The binder covered a patch of helices, strands and loops on an ArsR-family transcriptional regulator, where exposed nonpolar side chains lay among both positive and negative charges. It was a helical minibinder of 66 residues.

Target sequence: MKLEIICTRAEADQKQLERCRETLNETSKNIEEISRIMAMAGNEVRLKILFLLSQEKELCPCDFADILEMSVPAISQHIRKMKDVGVITSRRAGQTLFYSLLDKSSDILGKAFSNINDNRKVA

Starting binder: PLSRSARRYYERFAALLRRLRRRGERREIEEFERTLARIMASEDDDEDIIDDIDILRQAANRRYLQ

All structures and binding changes here were computed predictions, not laboratory observations. A script made each variant from the best design so far, which I'll call the baseline. At the start, the binder's second helix lay against target Pro73, while its third ran across target Arg80, Arg92, Leu97 and Cys62.

With T35A and D52E, the modelled interface was about as stable as before. In the second helix, Ala35 still rested on target Pro73, as threonine had. In the third, the longer Glu52 kept aspartate's salt bridge to target Arg80 and added packing against it. Neither replacement was kept.

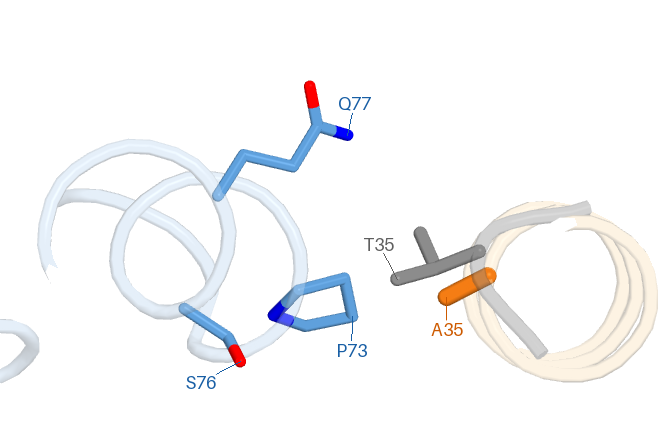
T35A, with the old side chain in gray, the new one in orange, and target Pro73, Ser76 and Gln77 in blue. In every panel, a dashed line is a polar contact in that particular model; the text goes by what most predictions agree on, which may be fewer bonds.

For L56W, predicted binding was far lower. Leu56, in the third helix, had packed against target Pro73, and with tryptophan the binder could not be placed reliably. The large indole probably did not fit that space.

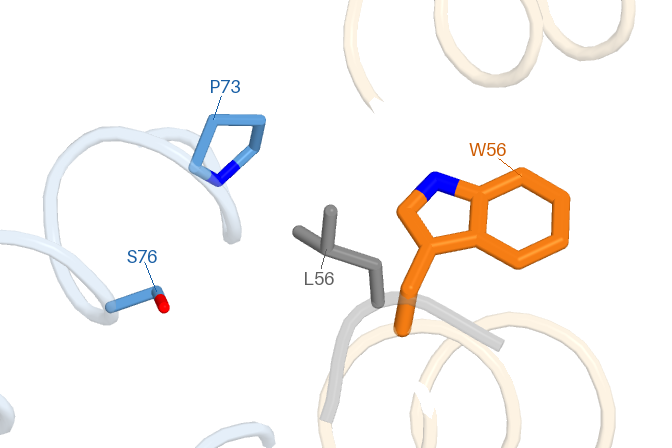
L56W beside target Pro73 and Ser76.

The A59G variant outperformed the baseline in predicted binding and replaced it. Ala59, in the third helix, had leaned on target Val72, whereas glycine only grazed target Val72 and Cys62. Binder Arg62 gained a salt bridge to target Asp63, and binder Asp44 and Asp48 no longer sat near the like-charged target Asp84. Glycine usually destabilizes a helix, but removing the methyl group may have let this one settle more favorably.

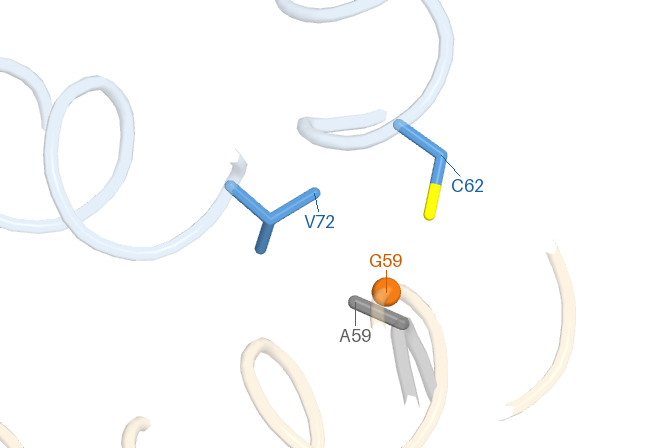
A59G with target Cys62 and Val72.

I50E, D52N and Q58M, all in the third helix, left computed binding flat, so the baseline stood. Glu50 lost isoleucine's faint contact with target Arg92, Asn52 gave up the salt bridge to target Arg80, and Met58 packed against target Gln95, which glutamine had only brushed. Either that bridge was dispensable or the other changes offset its loss.

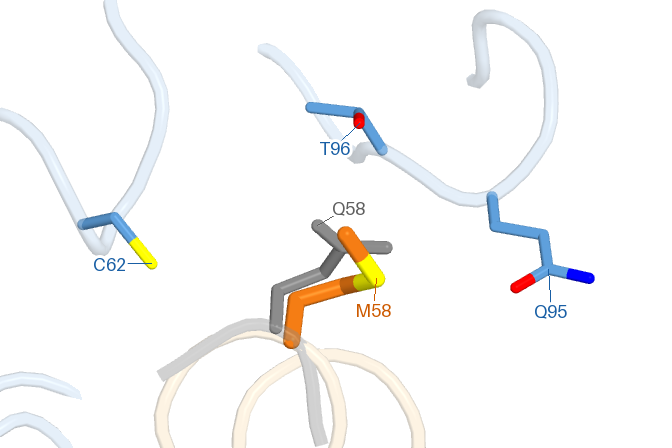
Q58M near target Cys62, Gln95 and Thr96.

After I55P and R62K, the interface was predicted to be far less stable, and no dependable bound arrangement emerged. Ile55 had nestled against target Pro61, Leu97 and Tyr99, while Arg62 had touched target Cys62 and paired with target Asp63 and Asp66. Lysine keeps the charge, so I suspect proline's disruption of the third helix, though neither was tested alone.

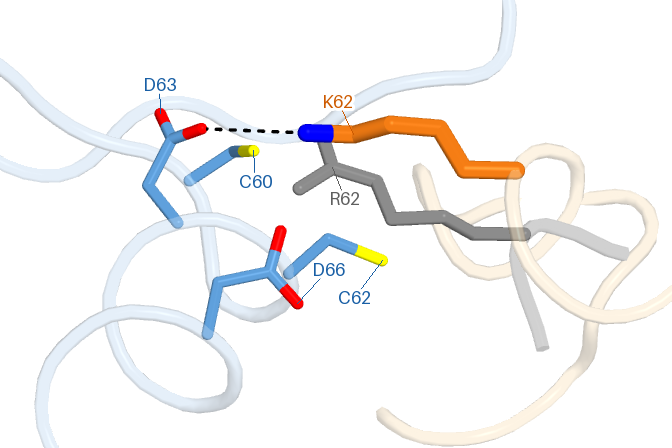
R62K with target Cys60, Cys62, Asp63 and Asp66.

For E31S with G59A, expected binding was much lower, and the binder's position became uncertain. Glu31, in the second helix, had hydrogen-bonded to target Ser71 and rested on target Pro73. Serine may have been too short to do either. Since the starting design had docked with Ala59, that reversion alone seemed an unlikely explanation.

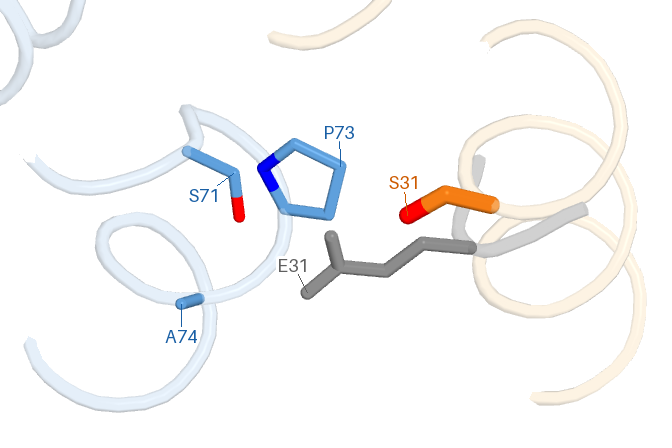
E31S beside target Ser71, Pro73 and Ala74.

The variant with F13L and D44K far outperformed the baseline in modelled binding, and both replacements were carried forward. Binder loop residue Asp44 had paired with target Arg80, whereas Lys44 paired with target Asp84. Binder Arg38 also regained a hydrogen bond to target Gln77, although binder Asp48 lost its bridge to target Lys83. A positive partner for the target's acid plausibly helped this acidic stretch of the binder. Position 13, in the first helix, made no lasting target contact either way, but could have contributed through the fold.

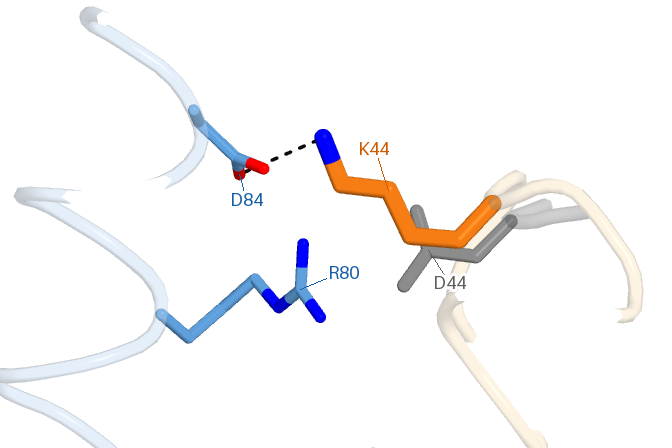
D44K with target Arg80 and Asp84.

E31W and D54V sent predicted binding sharply down. Trp31 spread over target Ser71, Pro73 and Ala74 but lacked glutamate's hydrogen bond. In the third helix, Val54 exchanged a salt bridge to target Arg92 for contact with target Leu97. The added packing apparently could not repay the lost polar interactions.

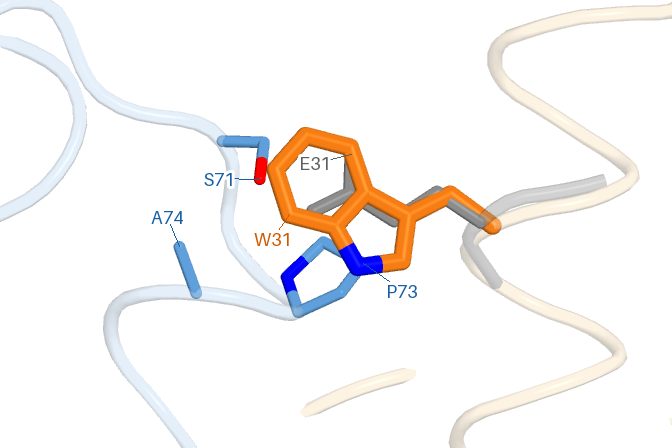
E31W against target Ser71, Pro73 and Ala74.

With F32M and D54I, the computed interface was about as stable as before, and neither was retained. In the second helix, Met32 kept phenylalanine's contact with target Pro73 but lost target Val72, whose backbone gained a hydrogen bond from binder Glu28. Ile54 packed against target Arg92 and Leu97 in place of the salt bridge. That bridge thus looked replaceable, pointing toward Glu31 as the costlier loss in the previous variant.

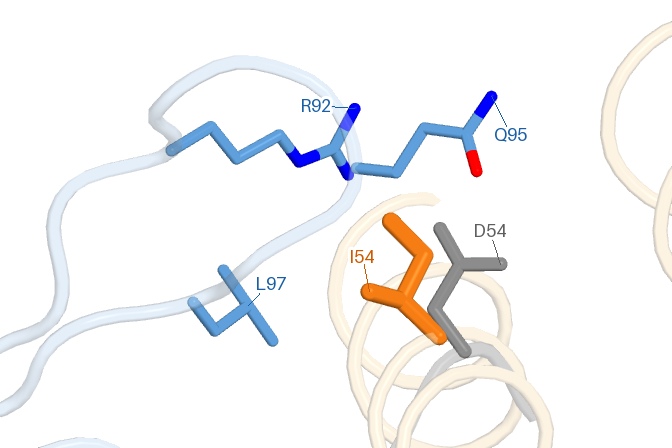
D54I near target Arg92, Gln95 and Leu97.

For F32Y, T35A and R38A, predicted binding was steady, leaving the baseline unchanged. Tyr32 held target Pro73 but lost target Val72, Ala35 only skimmed that proline, and Ala38 dropped the hydrogen bond to target Gln77. These lost second-helix contacts seemed to matter little, unless tyrosine compensated.

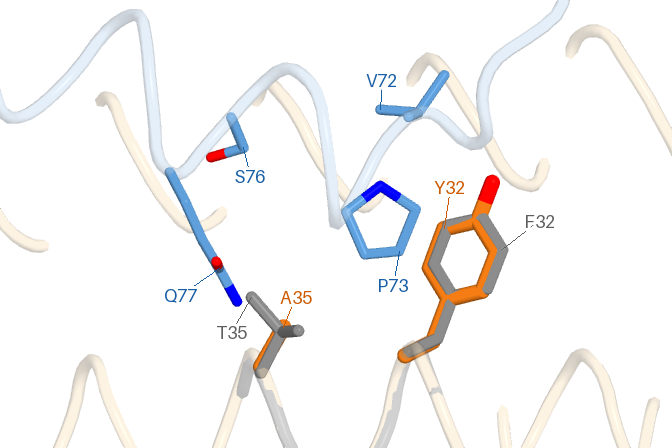
F32Y and T35A with target Val72, Pro73, Ser76 and Gln77.

The variant combining L13F, I29V and K44D fell far short of the baseline in expected binding. Asp44 returned to target Arg80, giving up lysine's bridge to target Asp84, while positions 13 and 29 stayed off the interface. This supported the earlier gain from Leu13 and Lys44, but again did not separate them.

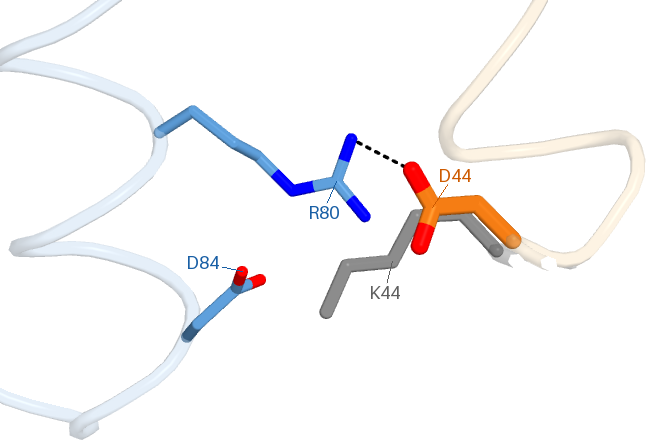
K44D beside target Arg80 and Asp84.

D52G, I55L and R57E brought modelled binding far down. Gly52 lost the bridge to target Arg80, and Glu57 lost arginine's hydrogen bonds to target Gln95. Leu55 kept target Pro61 and Ser76 but left target Leu97 and Tyr99 for Val72. With so much of the third helix disturbed, no single replacement could be blamed.

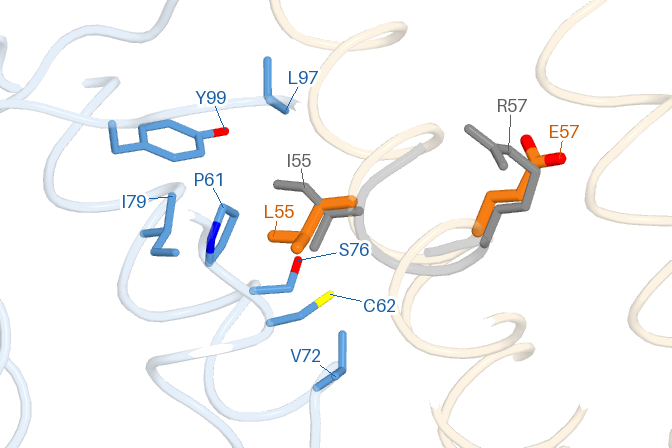
I55L and R57E with target Pro61, Cys62, Val72, Ser76, Ile79, Leu97 and Tyr99.

After A6V, F32Y and Q58A, the interface was predicted to be more stable, and this became the baseline. Position 6, in the first helix, remained away from the target. Tyr32 kept target Pro73 but not Val72, and Ala58 traded a hydrogen bond to the backbone of target Gln95 for a glancing touch on target Cys62. The contacts did not explain the gain.

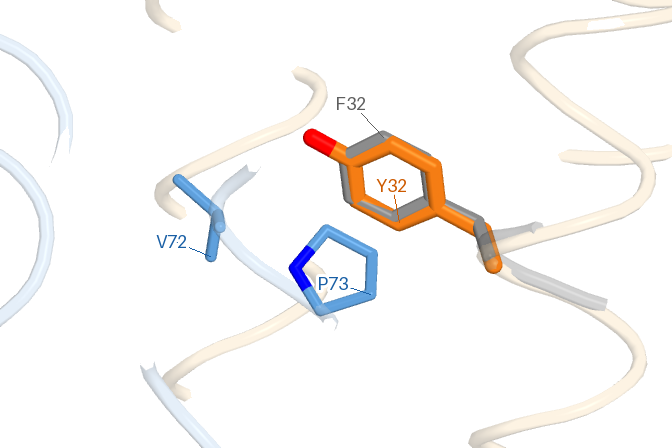
F32Y next to target Val72 and Pro73.

For I55M with A58K, computed binding was lower. Met55 kept target Pro61 and Tyr99 and reached target Ser76 and Ile79, but lost Leu97. Lys58, unlike alanine, hydrogen-bonded to the backbone of target Gln95, yet brought its positive charge near target Arg92. Altered packing, repulsion or both may have been responsible.

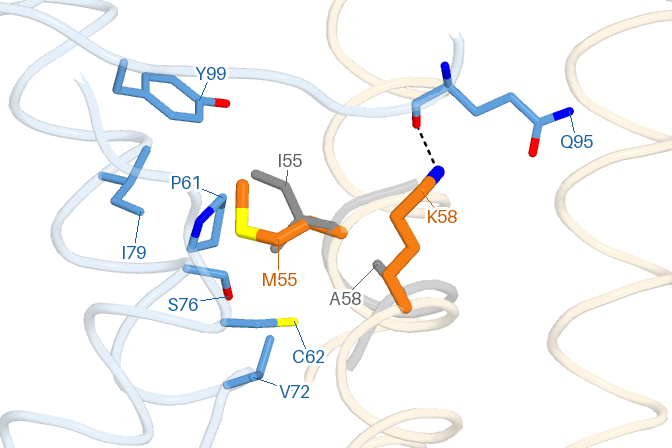
I55M and A58K among target Pro61, Cys62, Val72, Ser76, Ile79, Gln95 and Tyr99.

The D52W variant underperformed the baseline in predicted binding. Tryptophan replaced the salt bridge to target Arg80 with packing against target Ser76, Ile79 and Arg80. Binder Ser42 and Glu43 now engaged that arginine, while binder Lys44 lost its bridge to target Asp84. As asparagine had been tolerated here, bulk and the accompanying rearrangement may have mattered more than the lost charge.

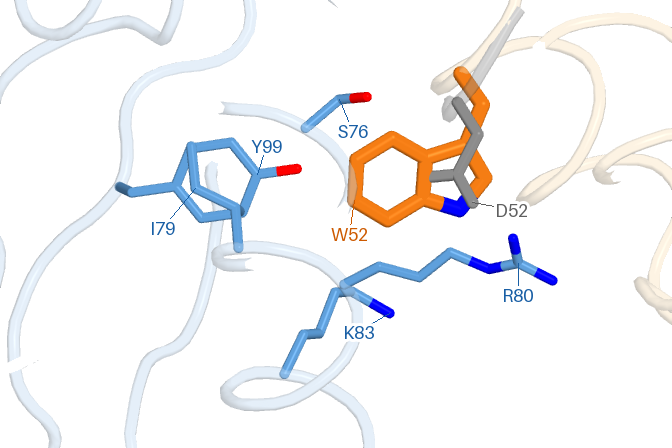
D52W with target Ser76, Ile79, Arg80, Lys83 and Tyr99.

With D51H, D52L and R57S in the third helix, expected binding was down steeply. His51 hydrogen-bonded to target Tyr99 but lost aspartate's bridge to target Arg92. Leu52 touched target Arg80 without pairing with its charge, and Ser57 let go of the backbone of target Gln95. Binder Ile55 also slipped off target Leu97 and Tyr99. Removing neighboring acids from a basic surface was a likely cost.

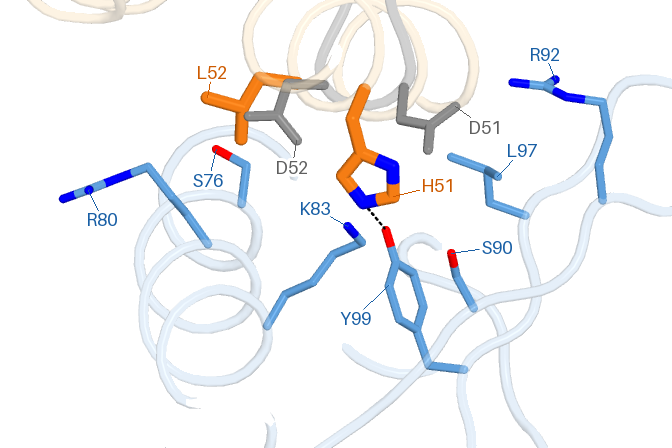
D51H and D52L near target Ser76, Arg80, Lys83, Ser90, Arg92, Leu97 and Tyr99.

After D48Q and G59V, the modelled interface was far less stable, with no trustworthy placement of the binder. Asp48, in the third helix, had held target Arg80 through a salt bridge, packing and a backbone hydrogen bond. Glutamine removed the charge, while valine may have crowded target Cys62 and Val72 where even alanine had trailed glycine. Either could have accounted for the drop.

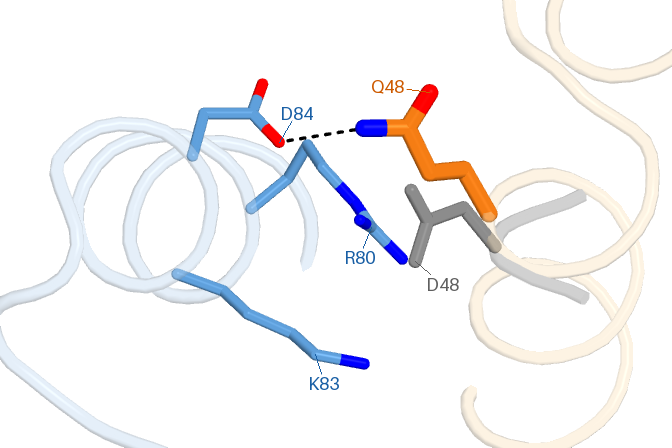
D48Q beside target Arg80, Lys83 and Asp84.

For Y32F, D52L and L56Y, predicted binding was much lower, again without a reliable complex. Tyr32 and Leu56 had both rested on target Pro73, and Asp52 had paired with target Arg80. Phe32 and Leu52 had each appeared in designs that docked, so another bulky aromatic at position 56 was the leading suspect.

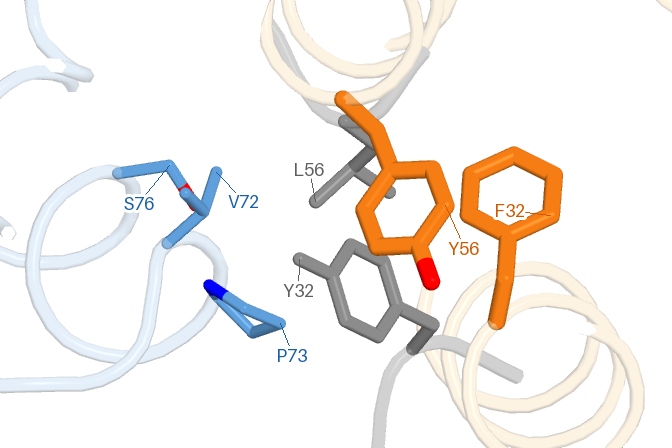
L56Y and Y32F with target Val72, Pro73 and Ser76.

The Y32W variant paralleled the baseline in computed binding and was not adopted. Tryptophan kept tyrosine's contact with target Pro73 and added target Val72, suggesting room for a larger ring but little benefit from it.

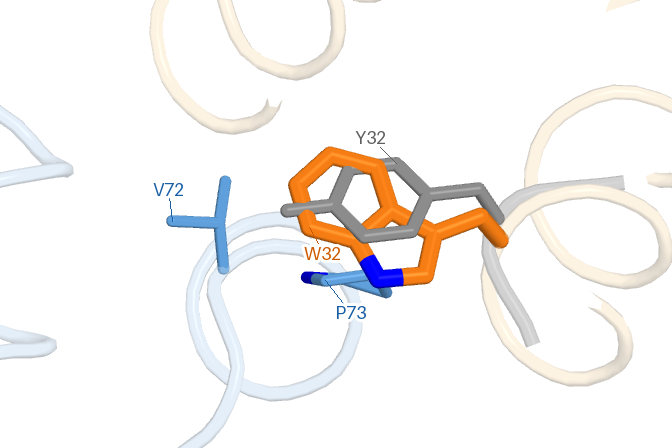
Y32W against target Val72 and Pro73.

The best design overall carried A6V, F13L, F32Y, D44K, Q58A and A59G. It had a confidently modelled interface and was predicted to bind far better than the start.

Final binder: PLSRSVRRYYERLAALLRRLRRRGERREIEEYERTLARIMASEKDDEDIIDDIDILRAGANRRYLQ

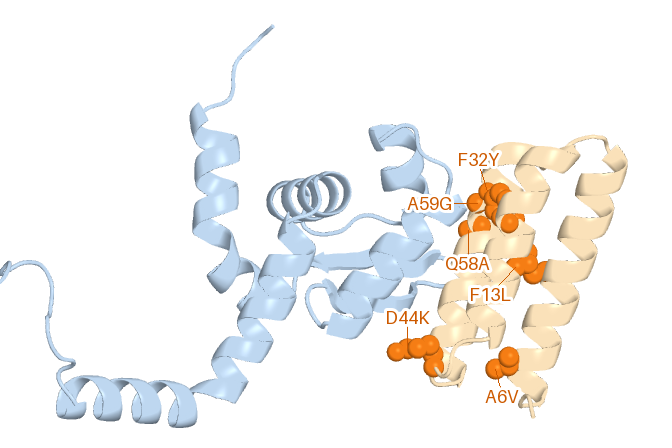
The final complex, with the target in pale blue, the binder in pale orange, and side chains that differ from the start as orange spheres.

For this target, the predictions favored closely fitted nonpolar contacts: binder Ile55 on target Pro61, Leu97 and Tyr99, binder Leu56 on target Pro73, and a minimal Gly59 beside target Val72. Binder position 32 accepted several large side chains. Around that center they favored complementary polar groups, with binder Glu31 reaching target Ser71, binder acids at 48, 51 and 52 facing target Arg80 and Arg92, and binder Arg62 meeting target Asp63 and Asp66. Binder Lys44 opposite target Asp84, introduced together with Leu13, accompanied the largest predicted gain. Many of these preferences were inferred from combined replacements, and the charge at binder position 52 or 54 could sometimes be spared. The predictions argued against bulky aromatics at binder positions 52 and 56, added bulk at 59, proline in the third helix, replacing Glu31 or Ile55, and giving up several polar pairings at once for extra packing.